Biochemist: The binder covers a helical face of the target, a Rhizobiaceae acyl carrier protein, and the acidic loop beside it.

Target: MTTDTLKTEIIRHIAEYSDANADDITGSSMVDDLGIHSLELAELVMELEEKYDIEIETDSVESWNSLKTVDDIVAAVRAMLTAKAM

Starting binder, a nanobody: QVQLVESGGGVVQTGDSLMLSCTVSGHTSSTDNYGWFRQTPRKQREFVAAIMQKIGITIYGNSVKGRFTVSRDNAKNMVYLRMNSLKPEDTAVYFCAVDRNPYEEVVDEDNYDYWGQGTQVTVSS

Predicted complex (target, then binder):
């Protein structure tokens, strides 16, 4: 299983919050440029937590502001899945 | 280019708390990941906890989740591991380490570029 499968699934979810075509969304895409702001980002994160049965733990209340790009979101989900599997 | 020095280890009793510190010196980056690992004489090095600094998340090994907390003080270039409810099984040499790539797997010790010398934690029954 390549990492592209997880990223592809997450991009599909992100596309539901944006007018952008999923084919045009890349890892470097800024979530803010996709129209995903603080409320939508929180909803997206909660959907991903439910889908993957994970809890994304942050080092501060404001840490969700650190999720700037699609790659940042993918990295957070992958890290929690890897830790869960240990 | 980066040096890490752990401190705060010692001998404590079951149920005690202890805080380890990791002093980071040299070139620092806001995208570095920091990890804590531990080693006993009879087992392979075990992942304990990590901070993915760029994205602000913390990750814990299953054996310490709920008991240990990892944190960072950017102003002091310090990384901390607060260990609560210590058990004899937590007895080990604890190492801090830095991974210069923000997107690598933090549980994989092979991804870490620089390591501290370790500090001994001994938990008595």
């Amino acid at each position: 299983m390549t990492t592209d499968t997880l990223k592809t699934e997450i991009i599909r979810h992100i596309a539901e919050y944006s007018d952008a075509n999923a084919d045009d969304i890349t890892g470097s895409s800024m979530v803010d440029d996709l129209g995903i702001h603080s409320l939508e980002l929180a909803e997206l994160v909660m959907e991903l937590e439910e889908k993957y049965d994970i809890e994304i733990e942050t080092d501060s209340v404001e840490s969700w502001n650190s999720l700037k790009t699609v790659d940042d979101i993918v990295a957070a989900v992958r890290a929690m899945l890897t830790a869960k599997a240990m | 280019q980066v040096q890490l020095v752990e401190s705060g280890g010692g001998v404590v009793q079951t149920g005690d708390s202890l805080m380890l510190s990791c002093t980071v010196s040299g070139h620092t980056s806001s995208t570095d990941n920091y990890g804590w690992f531990r080693q006993t004489p009879r087992k392979q090095r075990e992942f304990v906890a990590a901070i993915m600094q760029k994205i602000g998340i913390t990750i814990y090994g299953n054996s310490v989740k709920g008991r240990f907390t990892v944190s960072r003080d950017n102003a002091k270039n310090m990384v901390y591991l607060r260990m609560n409810s210590l058990k004899p099984e937590d007895t080990a040499v604890y190492f801090c380490a830095v991974d210069r790539n923000p997107y690598e797997e933090v549980v994989d010790e092979d991804n870490y570029d620089y390591w501290g010398q370790g500090t001994q934690v001994t938990v008595s029954s």

Numbering is sequential along each chain, with no antibody scheme. How does the binder sit?

Structural biologist: Its CDR2 spans the loop and the helical face, while CDR3 lies farther along the helix. All structures and effects of substitution here are inferred from a prediction model's assessment of the interface, not measured. Each round alters the binder and is compared with the incumbent, the best design so far.

Biochemist: Suppose we introduce I55S/E105Y. What happens to binding?

Structural biologist: Predicted binding drops sharply, and no reliable pose emerges. I55 lies against the target's L67, D72, A75 and A76, while E105 touches its R78 and hydrogen-bonds to T82. Small, polar serine probably covers that largely nonpolar patch poorly, though tyrosine may also contribute.

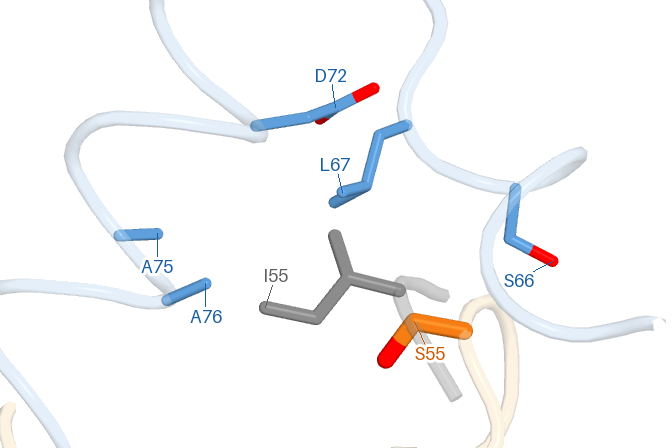
I55S overlaid on the earlier pose near target L67, D72 and A76, with the old side chain gray, the new orange and target residues blue. Throughout, dashed lines are the polar contacts of just the one model drawn; only those that persist from model to model count as bonds in the text.

Biochemist: Does I55V/G56N weaken the hold on the target?

Structural biologist: No, the predicted hold is about the same. Valine keeps the target's L67 and D72 but loses the alanines, and asparagine gives up glycine's backbone hydrogen bond to target D59. New contacts from binder M52 to target A75 and A79 may compensate.

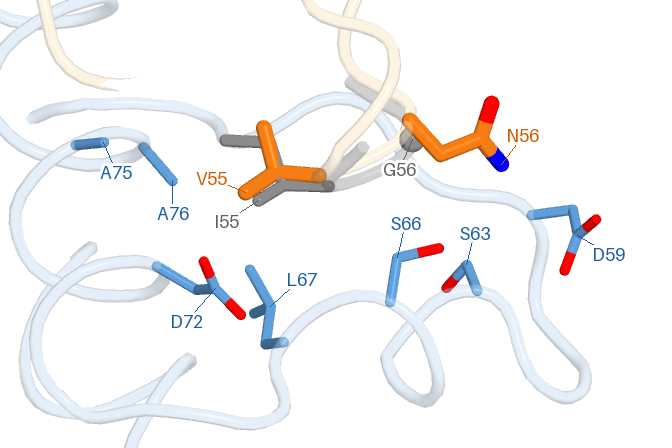
I55V/G56N near target D59, L67 and D72.

Biochemist: Is K54Q/V107Y likely to gain or lose affinity?

Structural biologist: Likely to lose it. Neutral glutamine cannot keep K54's salt bridge to the target's D72. In CDR3, valine touches target T82 and M86, whereas the bulkier tyrosine reaches only T82. Either loss could matter.

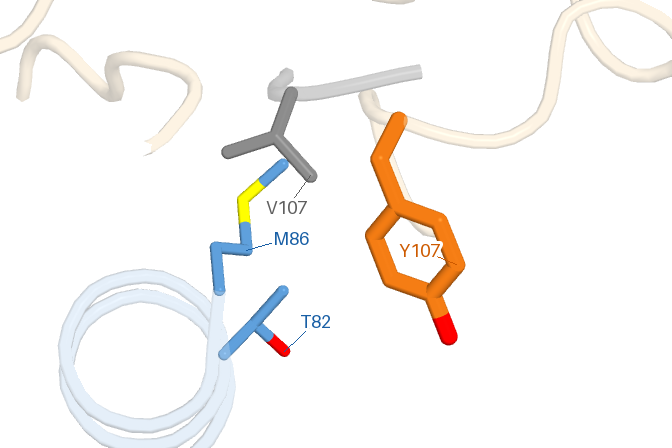
V107Y beside target T82 and M86.

Biochemist: What happens with K54T/I57T?

Structural biologist: Computed binding falls steeply, leaving no trustworthy pose. The pair removes the charge facing target D72 and puts a hydroxyl where I57 rests on target A76 and M80, nonpolar side chains that probably suit it poorly.

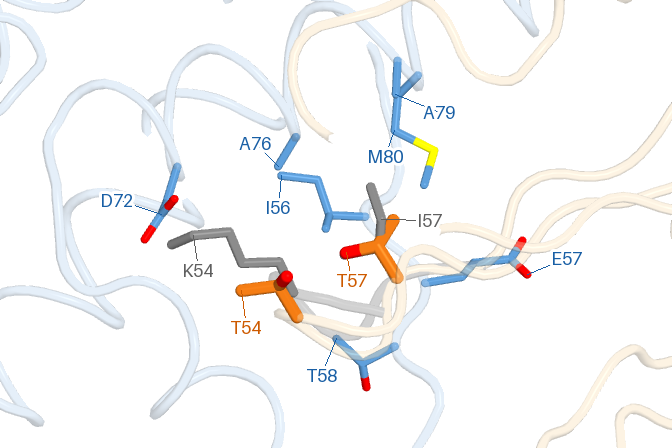
K54T/I57T overlaid on the earlier pose near target D72, A76 and M80.

Biochemist: Does I55L/G56K reduce the hold?

Structural biologist: Yes, the modelled hold is reduced. Leucine keeps isoleucine's partners, while lysine exchanges the backbone bond to target D59 for contact with E62 and S66. That bond also disappears in the tolerated G56N pair, so its loss is an incomplete explanation.

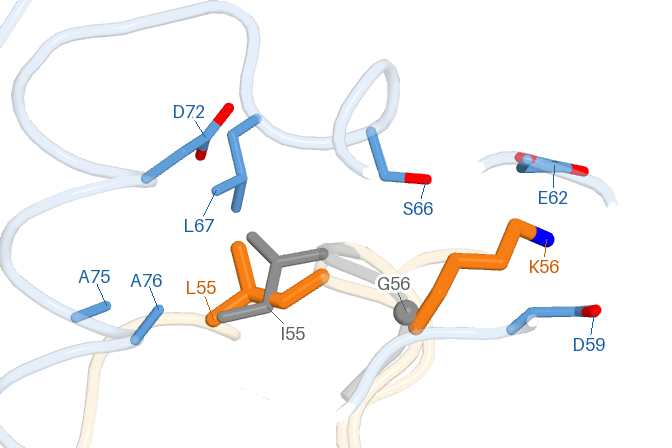
I55L/G56K near target D59, E62, S66 and L67.

Biochemist: Assess I57D/T58S for affinity.

Structural biologist: It is likely to lose a great deal, and the pose is uncertain. Aspartate brings negative charge to the target's nonpolar A76 and M80, close to its acidic loop, a plausible mismatch. Binder T58 bonds to target E57 through its backbone, which serine could in principle still do.

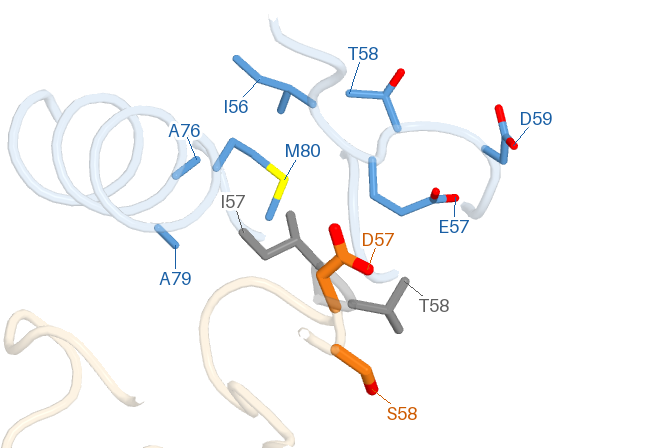
I57D/T58S near target E57, A76 and M80.

Biochemist: Suppose we introduce T58Q/Y103K. What follows?

Structural biologist: Predicted binding stays put. Glutamine preserves the backbone bond to target E57 and adds a hydrogen bond to the target's own T58. Lysine abandons tyrosine's contacts with target D71, D72 and A75, but binder E104 gains a salt bridge to target R78, so gains may offset losses.

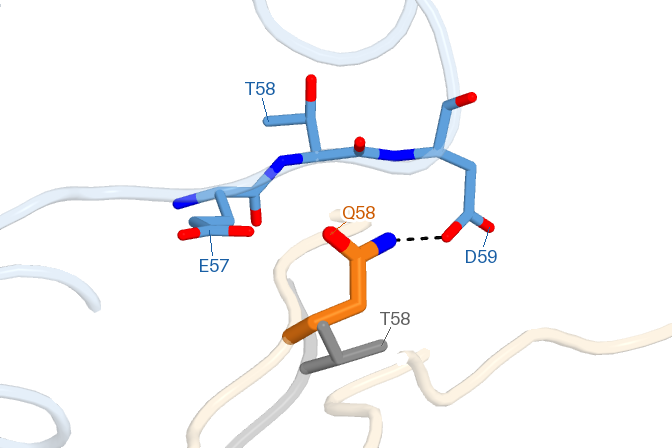
T58Q beside target E57, T58 and D59.

Biochemist: Does I57L/T58D loosen the hold?

Structural biologist: No, the computed hold hardly changes. Leucine retains the target's A76 and M80 and adds its I56, consistent with a nonpolar site. Aspartate makes no lasting contact, so the backbone bond to target E57 appears dispensable here.

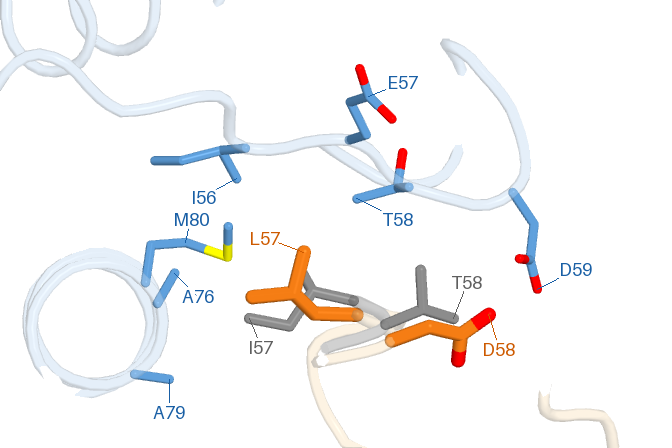
I57L/T58D near target I56, E57, A76 and M80.

Biochemist: Would M52W/T58N gain or lose affinity?

Structural biologist: It is expected to lose heavily, with no dependable pose. In CDR2, M52 only grazes the target's A75 and A79, and tryptophan may be too large for that gap. Asparagine's effect on the backbone bond to target E57 is unknown.

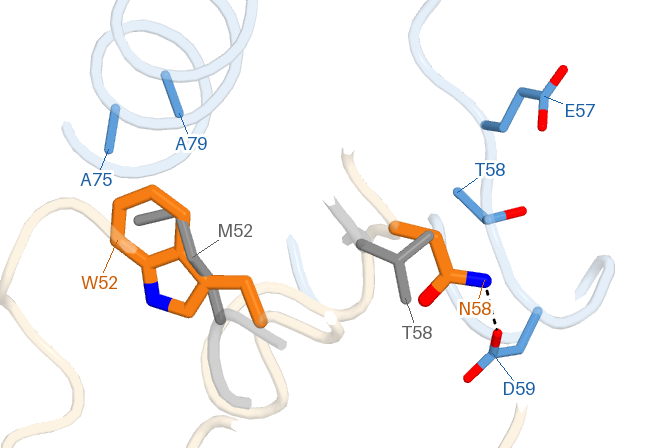
M52W/T58N near target E57, A75 and A79.

Biochemist: What does Y103Q/V107I do to binding?

Structural biologist: Modelled binding is essentially unchanged. Glutamine loses tyrosine's contacts around target D72, again suggesting that the ring is replaceable. Isoleucine keeps target T82 and M86 and also reaches A83.

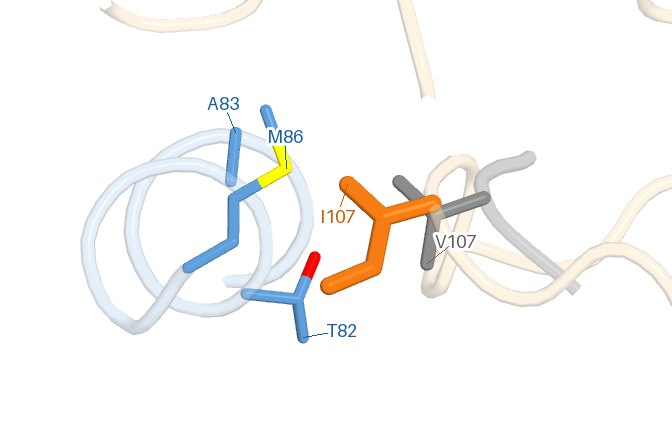
V107I beside target T82, A83 and M86.

Biochemist: Does K54R/G56R weaken the hold?

Structural biologist: No, the predicted hold becomes firmer, making this the incumbent. R54 maintains the salt bridge to target D72. R56 keeps glycine's backbone bond to target D59 while laying its side chain against D59 and S66, and binder Y60 now touches target E57. Keeping that bond while adding contact, unlike asparagine or lysine, may help, though neither arginine is tested alone.

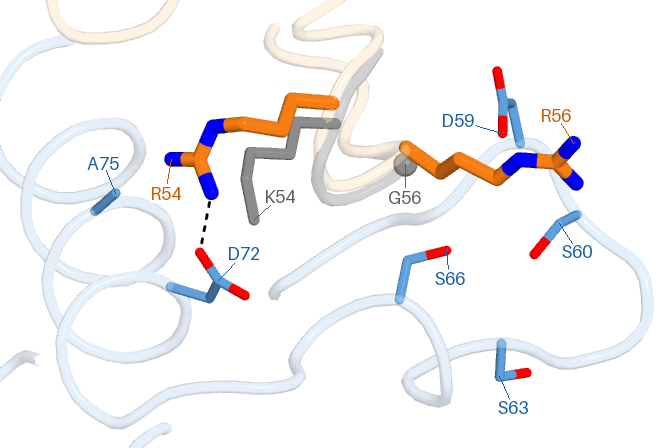
K54R/G56R near target D59, S66 and D72.

Biochemist: Assess I59V/E105N on that background.

Structural biologist: Likely to gain affinity, and both substitutions carry forward. In CDR2, valine covers the target's A79 and M80 as isoleucine does. The incumbent's E105 touches target R78 but no longer bonds to T82; asparagine does both. That restored hydrogen bond is a possible cause.

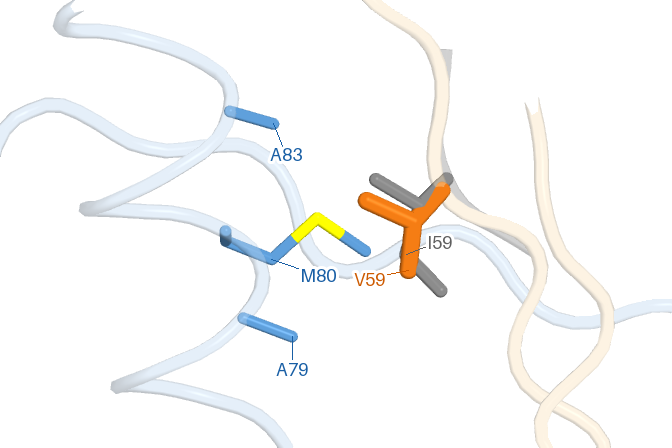
I59V beside target A79, M80 and A83.

Biochemist: Suppose we add V106P/D108L. What happens?

Structural biologist: Predicted binding increases, giving a new incumbent. Proline settles against target A79, which valine only brushes, and may stiffen CDR3. Leucine replaces a charge that has no stable partner and lightly touches target T82 and M86. Binder R56 also gains a salt bridge to target D59, so the benefit may be distributed.

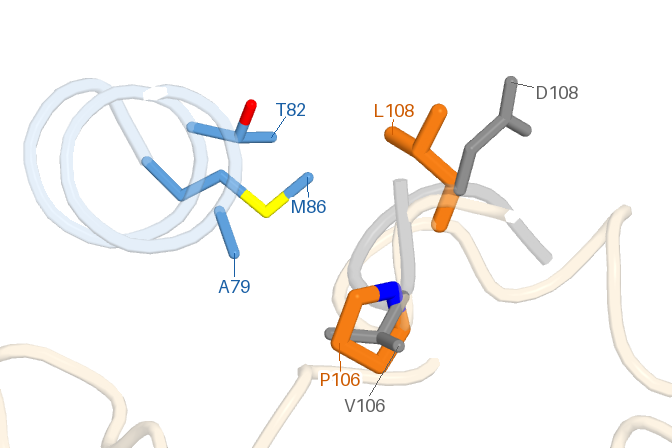
V106P/D108L near target A79, T82 and M86.

Biochemist: Does M52L/N105S reduce the hold?

Structural biologist: Yes, the computed hold weakens. Local contacts don't explain it: leucine sits closer to target A75 and A79, and serine keeps the hydrogen bond to T82. Losses elsewhere may matter, including binder R56's salt bridge and N62's bond to the backbone of target K84.

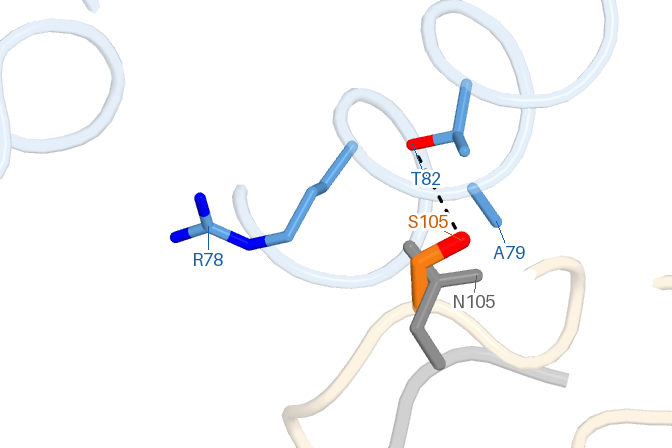
N105S beside target R78, A79 and T82.

Biochemist: Is I57M/V107I likely to gain or lose affinity?

Structural biologist: Likely to lose it. Methionine adds target M80 to the A76 contact, but isoleucine misses A79, which V107 now touches. Binder R56's salt bridge and binder T58's backbone bond also vanish, suggesting a poorer fit along the acidic loop.

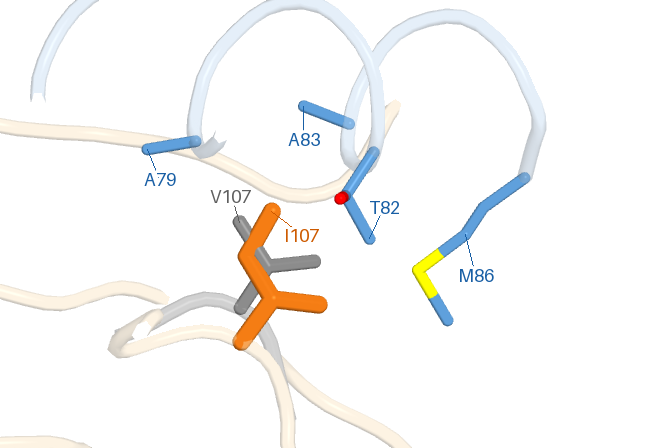
V107I near target A79, T82, A83 and M86.

Biochemist: What happens with R54L/I57V?

Structural biologist: Modelled binding stays about level. Leucine forfeits the salt bridge to target D72, and valine only skims A76 and its neighbors. Binder Y103 regains a hydrogen bond to D72, perhaps compensating, so the bridge is apparently not essential.

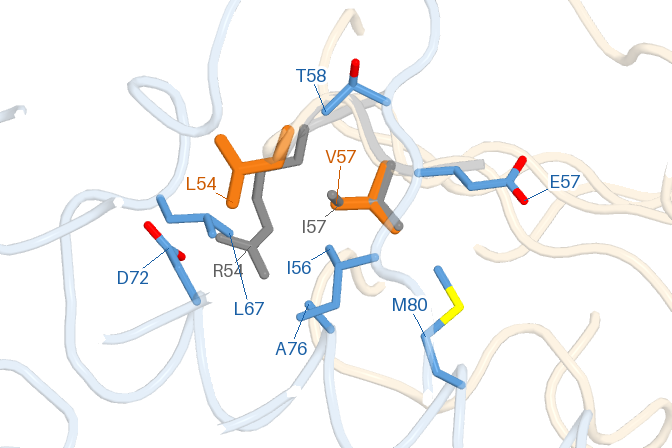
R54L/I57V near target D72, A76 and M80.

Biochemist: Does R54S/N105S loosen the hold?

Structural biologist: Yes, the predicted hold is reduced. S54 loses target D72, while S105 still bonds to T82. Binder N62 lets go of target K84, as in the earlier N105S pair, which casts suspicion on that serine without isolating it.

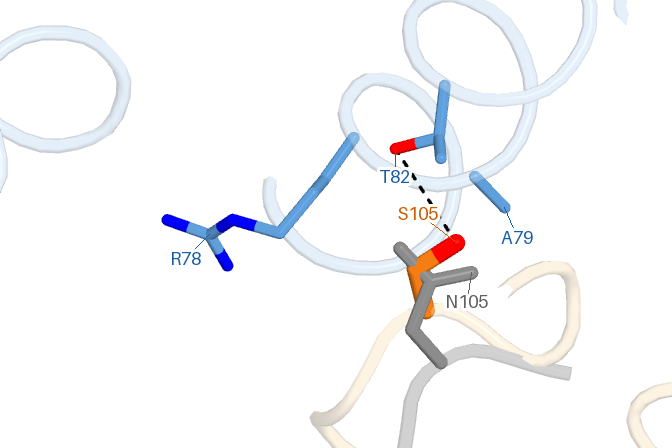
N105S near target R78, A79 and T82.

Biochemist: Assess R54K/D99A for a gain or loss.

Structural biologist: Likely neither; predicted affinity holds. Lysine preserves the salt bridge to target D72, and position 99 in CDR3 has no persistent target contact with either residue. The two bases look interchangeable at 54.

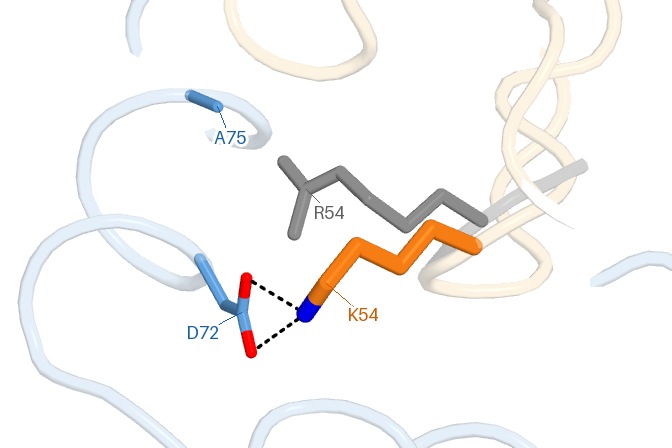
R54K beside target D72 and A75.

Biochemist: Suppose we introduce I55F/T58L. What happens to binding?

Structural biologist: Computed binding stays put. Phenylalanine keeps the target's L67 and D72, trading A76 for A75. Leucine retains the backbone bond to target E57, an interaction that needs no threonine hydroxyl.

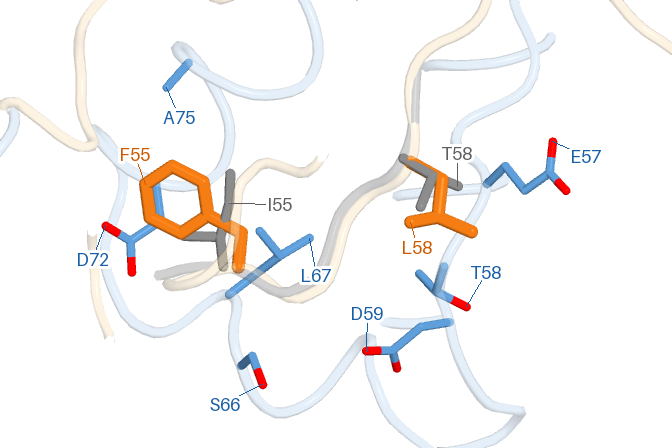
I55F/T58L near target E57, L67, D72 and A75.

Biochemist: Which design comes out best overall?

Structural biologist: The one carrying K54R/G56R/I59V/E105N/V106P/D108L, with a confidently modelled interface and far better predicted binding than the start.

Its sequence: QVQLVESGGGVVQTGDSLMLSCTVSGHTSSTDNYGWFRQTPRKQREFVAAIMQRIRITVYGNSVKGRFTVSRDNAKNMVYLRMNSLKPEDTAVYFCAVDRNPYENPVLEDNYDYWGQGTQVTVSS

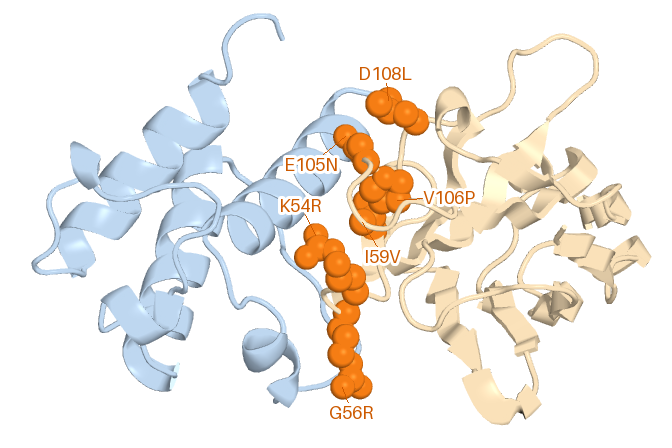
The whole final complex, target pale blue and binder pale orange, with side chains that differ from the start as orange spheres.

Biochemist: What does this target want from a binder?

Structural biologist: The predictions favor a nonpolar center with charged and polar partners around it. Binder positions 55, 57 and 59 suit hydrophobic side chains covering the target's L67, A76, A79 and M80, with P106 and V107 continuing that cover from A79 toward M86. At the edges, they favor arginine at 56 for target D59, a basic residue at 54 for D72, though leucine can be tolerated, and asparagine at 105 for T82. Framework residues Y60, N62 and K65 add contacts with target E55, E57 and K84. Binder positions 58 and 103 accept several kinds of side chain.

The predictions argue most against pairs that put polar residues at 55 or 57, or tryptophan at 52. Serine at 105 and tyrosine at 105 or 107 also appear only in poorer designs. Since substitutions come in pairs, these single-position preferences remain inferences.